# Designing a nanobody against an anti-sigma factor antagonist

The target is an anti-sigma factor antagonist from Acidimicrobiales, or possibly one domain of it. The binder is a 113-residue nanobody (VHH). Every structure and binding effect described here comes from computation, not experiment.

Target sequence: MSDELSRPALLDVTVDRGATSTTILLAGDLDPATAPTLAAAIDEVVADPTVDALVLDLAGLAFVDSSGLRAFVTAREALADRGTGLVLRNPSPNTRRLLDITGLGEIIAVE

Starting nanobody: QVQLQESGGGLVQAGGSLRLSCAASGNTFSDDAYGWYRQAPGKEREFVAAILDDGFTNYADSVKGRFTISRDNAKNTVYLQMNSLKPEDTAVYYCASDQSDYWGQGTQVTVSS

Predicted complex (target, then binder):
């Protein structure tokens, strides 16, 4: 199935930069139409060598699928190269289940 | 809802191979994420392998290079090819989906030395 432009795909991405850690707050749906928006925000944080930790705050995330999980894995891989931590915070029960099924909760810290 | 049925387990000598199948029925197979888990007696259930709808795979370190997860969307089936089996791989193997709340009975794999 193509990525249909008619499908509602709203994701708010807010970046809260601290001195050594950065939090990206997500609200809405993380799917194939919106995953590139998150990836771009993560890329900007990864490019900043002063960031020691990245937190993705999922409290407002209503939906996530494999495309969103791919973005999380890519972020973890990029940050691991320099020893920077990645934490997923406040997943919904549905998001937590997806992280568990895919084994990602074993390689990315979830709180 | 997705319904899952595991099969293909059995008794095999160390160094041998088995292929497990997870037949899925229900709403949408091609969009789901699937995983294999296992539970040995006296141990907690542990992650083995997962496959996403875009073909991305993830494996537990203990099985990397020996196990391969795959999917056949035409048959609504997920496979776990297990090579170079060790006695430590002895367990009941379960498949799971992000769209299913249930663990089935699983399929027993027993690897003898």
């Amino acid at each position: 199935m193509s990525d249909e432009l008619s499908r509602p795909a709203l994701l708010d991405v807010t970046v809260d930069r601290g001195a050594t850690s950065t939090t990206i707050l997500l609200a809405g749906d993380l799917d194939p139409a919106t995953a590139p928006t998150l990836a771009a925000a993560i890329d900007e944080v990864v490019a900043d060598p002063t960031v020691d930790a990245l937190v993705l705050d999922l409290a407002g995330l209503a939906f996530v699928d494999s495309s969103g999980l791919r973005a999380f894995v890519t972020a973890r891989e990029a940050l691991a190269d320099r020893g920077t931590g990645l934490v997923l915070r406040n997943p919904s029960p549905n998001t937590r289940r997806l992280l568990d099924i895919t084994g990602l909760g074993e390689i990315i810290a979830v709180e | 809802q997705v319904q899952l049925q595991e099969s293909g387990g059995g008794l095999v000598q160390a160094g041998g191979s088995l292929r497990l199948s997870c037949a899925a029925s229900g709403n949408t197979f091609s969009d789901d994420a699937y995983g294999w888990y296992r539970q040995a007696p006296g141990k907690e259930r542990e992650f083995v392998a997962a496959i996403l709808d875009d073909g991305f795979t993830n494996y537990a370190d203990s099985v990397k290079g020996r196990f391969t997860i795959s999917r056949d969307n035409a048959k609504n089936t997920v496979y776990l090819q297990m090579n170079s089996l060790k006695p430590e791989d002895t367990a009941v193997y379960y498949c799971a989906s992000d769209q299913s709340d249930y663990w089935g009975q699983g399929t027993q794999v027993t690897v003898s030395s």

The target's site is mostly helical. One stretch supplies S66, L69, R70 and V73, and another supplies R97, L98, D100, I101, T102, L104, E106 and I107, with G103 in a loop.

Numbering is sequential along each chain and follows no antibody scheme. Every change is in the binder and is made on the best design so far, initially the starting nanobody.

## Trial 1: T28N + F56Y

T28 in CDR1 has no lasting contact with the target. F56 in CDR2 rests against target R70 and V73. What outcome do you predict for complex formation?

Prediction: Complex formation is essentially unaffected, and the starting design stays.

N28 is also free of the target, while Y56 keeps the same partners. Tyrosine preserves the aromatic ring, which probably suits the valine and the hydrocarbon stem of the arginine equally well.

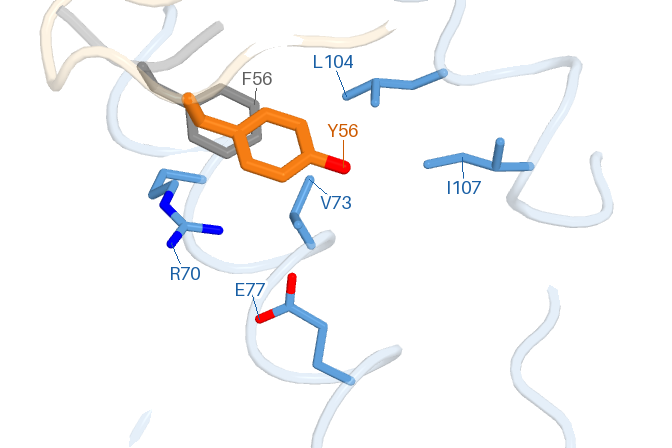
F56Y near target R70, V73, E77, L104 and I107, with the old side chain gray, the new one orange and target residues blue. In every panel, a dashed line is a polar contact in that particular model; the text follows the consensus of the predictions, so the two can differ.

## Trial 2: D101E + Y102R

In CDR3, D101 forms a salt bridge with target R97, and Y102 grazes the same arginine. Does the variant still hold onto the target as well as before?

Prediction: Yes, about as well. Neither change is kept.

Neither E101 nor R102 makes a stable contact. The salt bridge therefore seems dispensable, perhaps because water competes well for exposed charges.

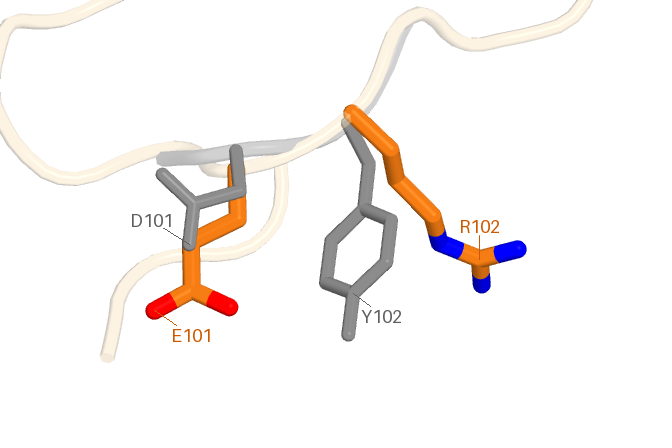
D101E + Y102R, with the old binder laid onto the new pose and no target residue close enough to draw.

## Trial 3: A33I

A33 in CDR1 makes only glancing contact with target L98, I101 and T102. Following this change, how does the binder compare with the best design so far?

Prediction: It binds better, and A33I is carried forward.

I33 sits against target S66. A medium-sized, branched hydrophobic side chain plausibly fills space that alanine leaves empty.

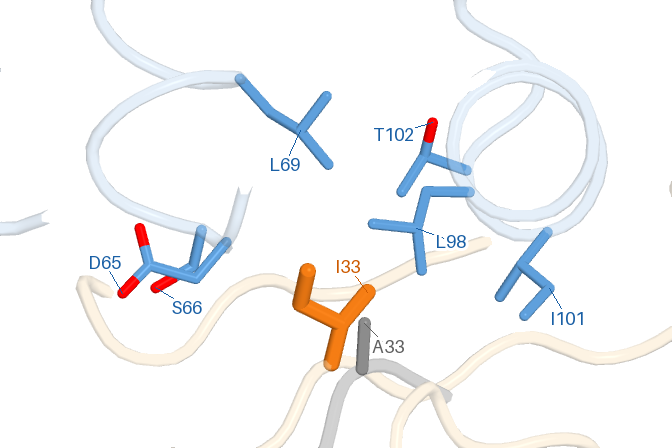
A33I amid target D65, S66, L69, L98, I101 and T102.

## Trial 4: L52K + D98I

L52 in CDR2 now leans on target R70, and D98 in CDR3 brushes target R97, L98 and I101. What happens to complex formation?

Prediction: It is strongly disfavoured, and both changes are dropped.

The variant has no reliable modelled pose, so its contacts cannot be read. Lysine may be repelled by target R70, and isoleucine may disturb CDR3, but the two effects cannot be separated.

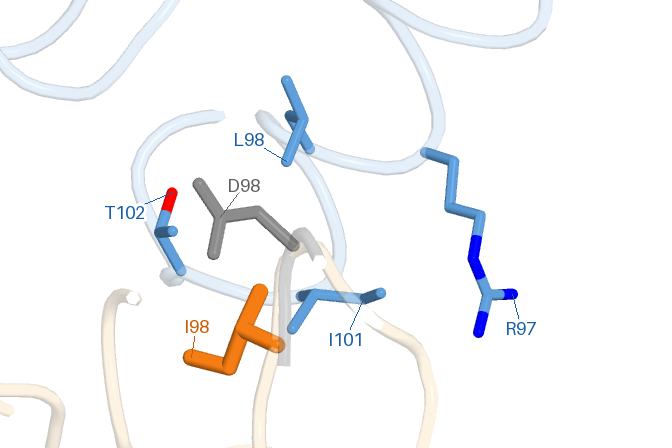
D98I with target R97, L98, I101 and T102.

## Trial 5: F56Y + S100W

F56 lies against target R70 and V73, while S100 in CDR3 hydrogen-bonds through its backbone to target R97. Does this variant hold on as well as before?

Prediction: Yes, and even better. Both changes are carried forward.

Y56 and W100 retain the contacts of the residues they replace. The addition is elsewhere: binder D54 now meets target R70. A small shift of CDR2 may help, but neither change can be credited alone.

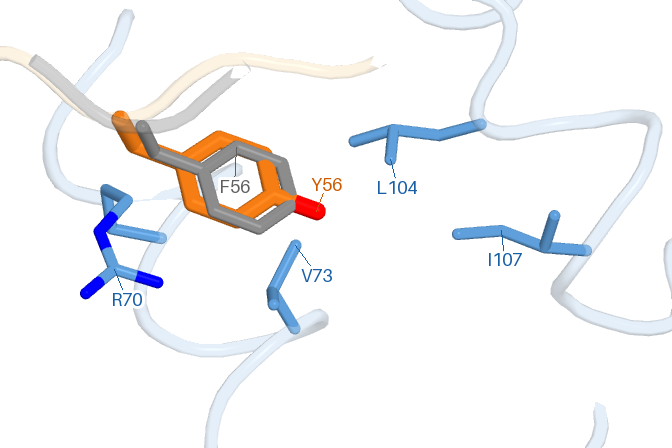
F56Y beside target R70, V73, L104 and I107.

## Trial 6: D54L

D54 in CDR2 lies against target R70 and forms a salt bridge with it. With leucine here, how does binding compare with the best design so far?

Prediction: It is far worse, so D54 stays.

L54 still touches the arginine but cannot pair with its charge. Binder D53 takes over the salt bridge, and binder L52 loses its contact with R70. This suggests that the position of the negative charge matters, since a neighbouring aspartate does not make up the loss.

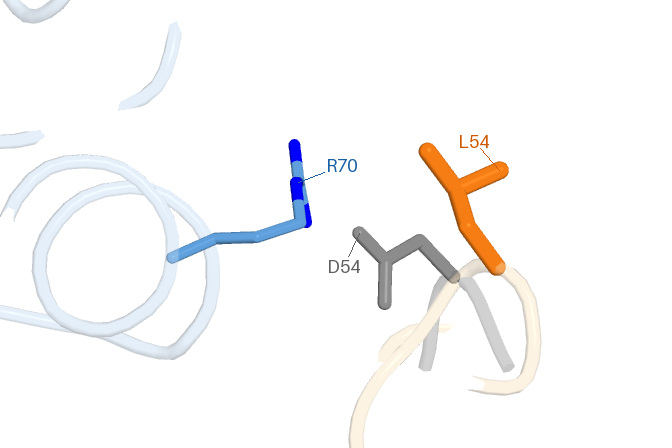
D54L next to target R70.

## Trial 7: D32M + D53P

D32 in CDR1 skims target D65 and S66, and D53 in CDR2 hydrogen-bonds to that serine. What effect do you expect on complex formation?

Prediction: Complex formation is favoured, and this variant becomes the best design so far.

M32 has no persistent contact, and P53 nestles against target S66 in place of the hydrogen bond. Proline may stiffen CDR2, while removing D32 may ease repulsion from target D65. The gain belongs to the pair.

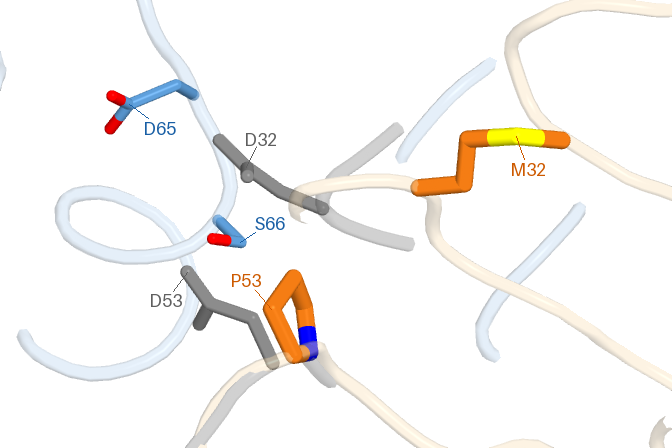
D53P + D32M near target D65 and S66.

## Trial 8: D54Q + D98N

D54 pairs with target R70, and the backbone of D98 now hydrogen-bonds to target R97. Does the variant keep its hold on the target?

Prediction: No, it holds on much less well. Both changes are discarded.

Q54 hydrogen-bonds to target S66 instead, and N98 rests on target L98. Binder S97 and W100 lose their backbone bonds to target R97, and binder L52 leaves target T102. As with D54L, a missing charge at 54 is a likely factor, though D98N may also contribute.

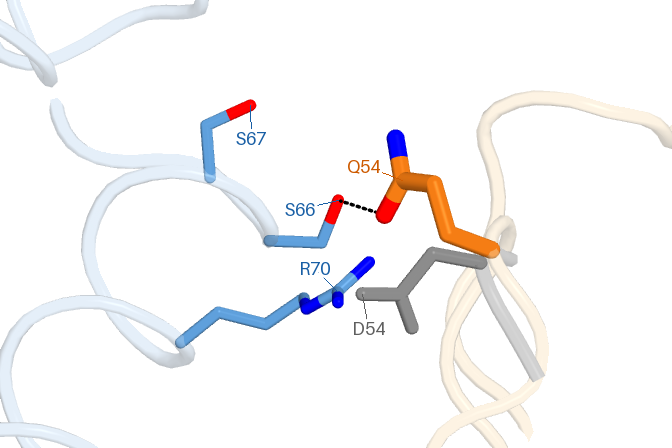
D54Q with target S66, S67 and R70.

## Trial 9: I33A + N58H

I33 contacts target S66, and N58 in CDR2 hydrogen-bonds to the backbone of target T102. How does the variant compare with the best design so far?

Prediction: It binds far worse, so I33 and N58 remain.

A33 only grazes target S66 and T102, while H58 trades the hydrogen bond for contact with target I107. Binder D31 and D98 gain hydrogen bonds to target S66, but binder L52 loses that serine and binder S97 loses its bond to target R97. Undoing A33I probably costs something, and the share due to histidine is unknown.

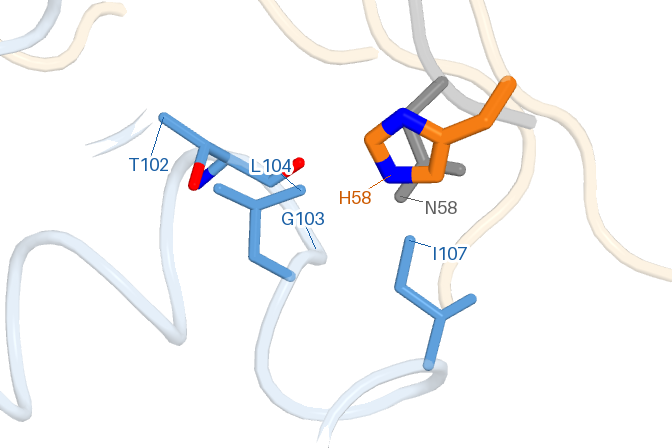
N58H among target T102, G103, L104 and I107.

## Trial 10: T28N

T28 in CDR1 makes no regular contact with the target. What does this change alone do to complex formation?

Prediction: Complex formation is about the same, and T28 stays.

N28 does not engage the target either. Swapping small polar residues outside the interface probably matters little.

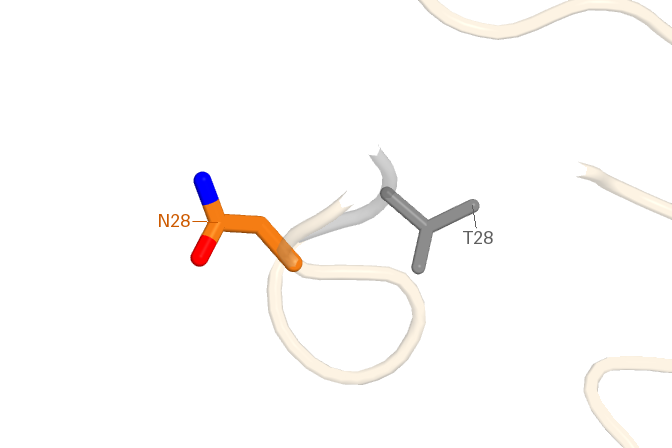
T28N, with the old binder laid onto the new pose and no target residue near enough to show.

## Trial 11: Y34F

Y34 in CDR1 has no sustained contact with the target. Does the variant hold on as well without its hydroxyl?

Prediction: Yes, about as well. The change is not adopted.

F34 likewise stays clear of the target. Binder framework residue F47 picks up a contact with target E106, to no evident benefit. The hydroxyl appears unimportant for binding.

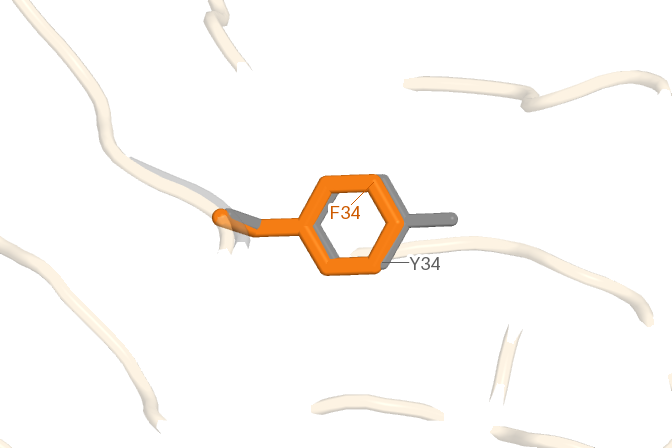
Y34F, with no target residue close enough to draw.

## Trial 12: T28N + W100S

T28 sits outside the interface, and W100 hydrogen-bonds through its backbone to target R97. Following these changes, how does binding compare with the best design so far?

Prediction: It is comparable, and the design keeps T28 and W100.

N28 stays out of contact, and S100 makes the same backbone bond, which needs no particular side chain. Tryptophan thus seems unnecessary in this design, and the contacts leave the gain in trial 5 only partly explained.

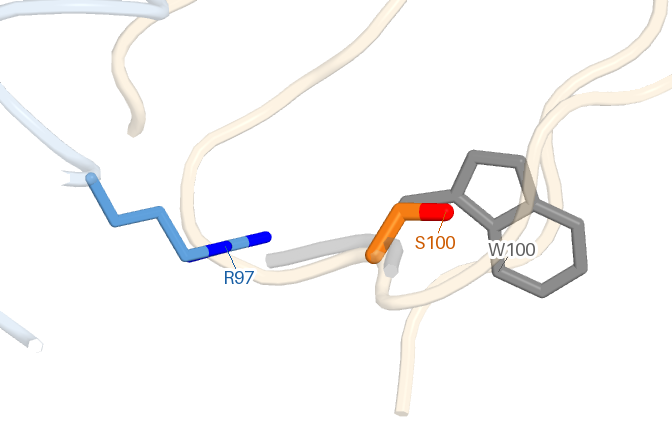
W100S beside target R97.

## Trial 13: I33W

I33 rests against target S66. What outcome do you predict for complex formation with tryptophan in its place?

Prediction: Complex formation is strongly disfavoured, so I33 is retained.

W33 reaches target S66, L98, I101 and T102, yet binder S97 and W100 lose their backbone bonds to target R97. The bulky ring probably pushes CDR3 out of position. Alongside the alanine results, this suggests a space that suits a medium-sized side chain.

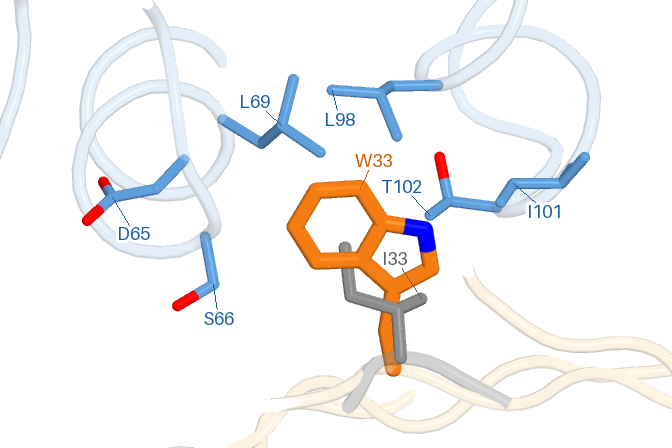
I33W amid target D65, S66, L69, L98, I101 and T102.

## Trial 14: G35E

G35 in CDR1 lightly touches target I101. Does the variant still hold onto the target as well as before?

Prediction: No, it holds on far less well, and G35 stays.

No dependable pose emerges. Glycine has no side chain, so glutamate probably crowds this spot and buries a charge against the hydrophobic isoleucine.

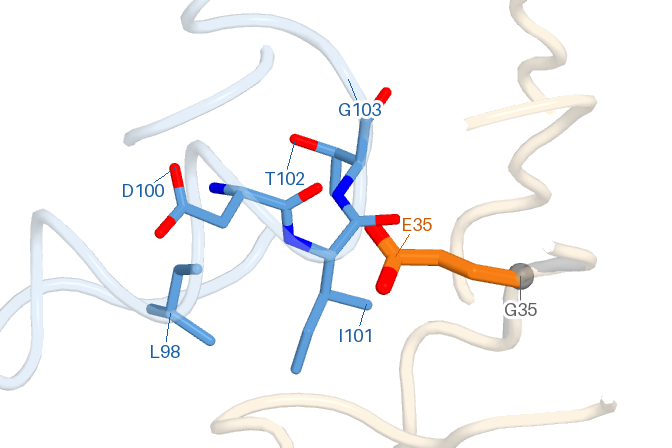
G35E laid onto the earlier design's pose, with target L98, D100, I101, T102 and G103.

## Trial 15: T28N + Y34F

Neither T28 nor Y34 in CDR1 keeps up a contact with the target. With both changed, how does the binder compare with the best design so far?

Prediction: It binds comparably, and neither change is kept.

N28 remains free, and F34 just brushes target I101. As when tried separately, these conservative changes seem too peripheral to matter.

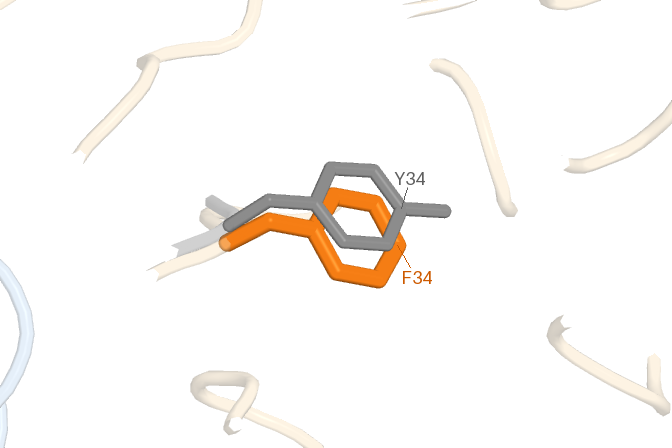
Y34F, with no target residue within drawing range.

## Trial 16: A50L + Y56E

In CDR2, A50 sits against target T102, and Y56 covers target R70 and V73. What do you expect for complex formation?

Prediction: It is strongly disfavoured, and both changes are dropped.

The binder adopts a different pose, with L50 against target G103 and L104 and E56 in a salt bridge with target R76. Leucine may be too large for the space beside T102, and glutamate gives up the aromatic surface. Either could drive the shift.

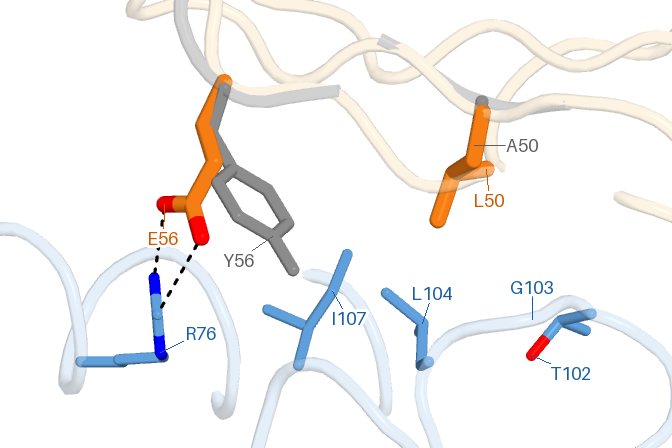
Y56E + A50L, with the old binder laid onto the new pose, near target R76, T102, G103, L104 and I107.

## The best design overall

The best design comes from trial 7 and carries D32M + A33I + D53P + F56Y + S100W. It is predicted to bind far better than the starting nanobody, with moderate confidence in the modelled interface.

Final sequence: QVQLQESGGGLVQAGGSLRLSCAASGNTFSDMIYGWYRQAPGKEREFVAAILPDGYTNYADSVKGRFTISRDNAKNTVYLQMNSLKPEDTAVYYCASDQWDYWGQGTQVTVSS

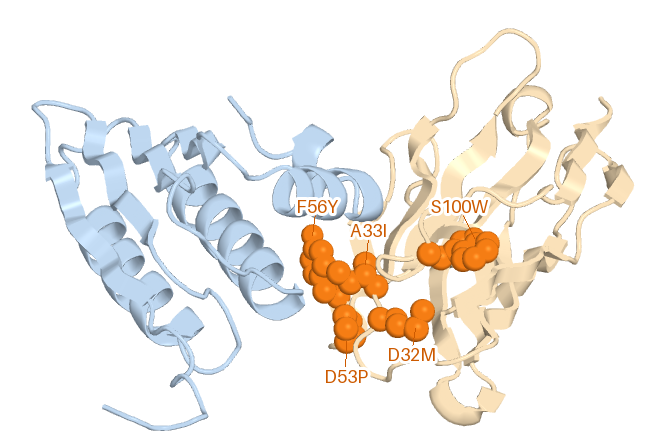
The final complex, with the target pale blue, the binder pale orange and side chains that differ from the start as orange spheres.

## What this target wants from a binder

Around target S66, R70 and V73, the predictions favour close packing and a well-placed negative charge. Binder position 33 does best with a medium-sized hydrophobic residue, and aspartate at 54 pairs with target R70. Binder L52 and P53 lie against the same stretch, and position 56 accepts either phenylalanine or tyrosine.

Around target D100 to G103, the models rely on a snug fit and bonds to the target's backbone. Binder Y37 bonds to D100 and I101, and binder N58 to T102, while F47 supplies aromatic packing. Y37 and F47 are never varied, so their role is inferred from contacts alone. Small residues at binder 35 and 50 look safest.

At target R97, the predictions favour preserving the backbone hydrogen bonds from binder positions 97, 98 and 100. The tryptophan at 100 and the salt bridge from binder D101 appear optional, and positions 28 and 34 tolerate conservative changes.

The predictions argue against tryptophan at binder 33, glutamate at 35 and loss of the charge at 54. L52K, D98I, D98N, N58H, A50L and Y56E also call for caution, although each appears only as half of an unfavourable pair.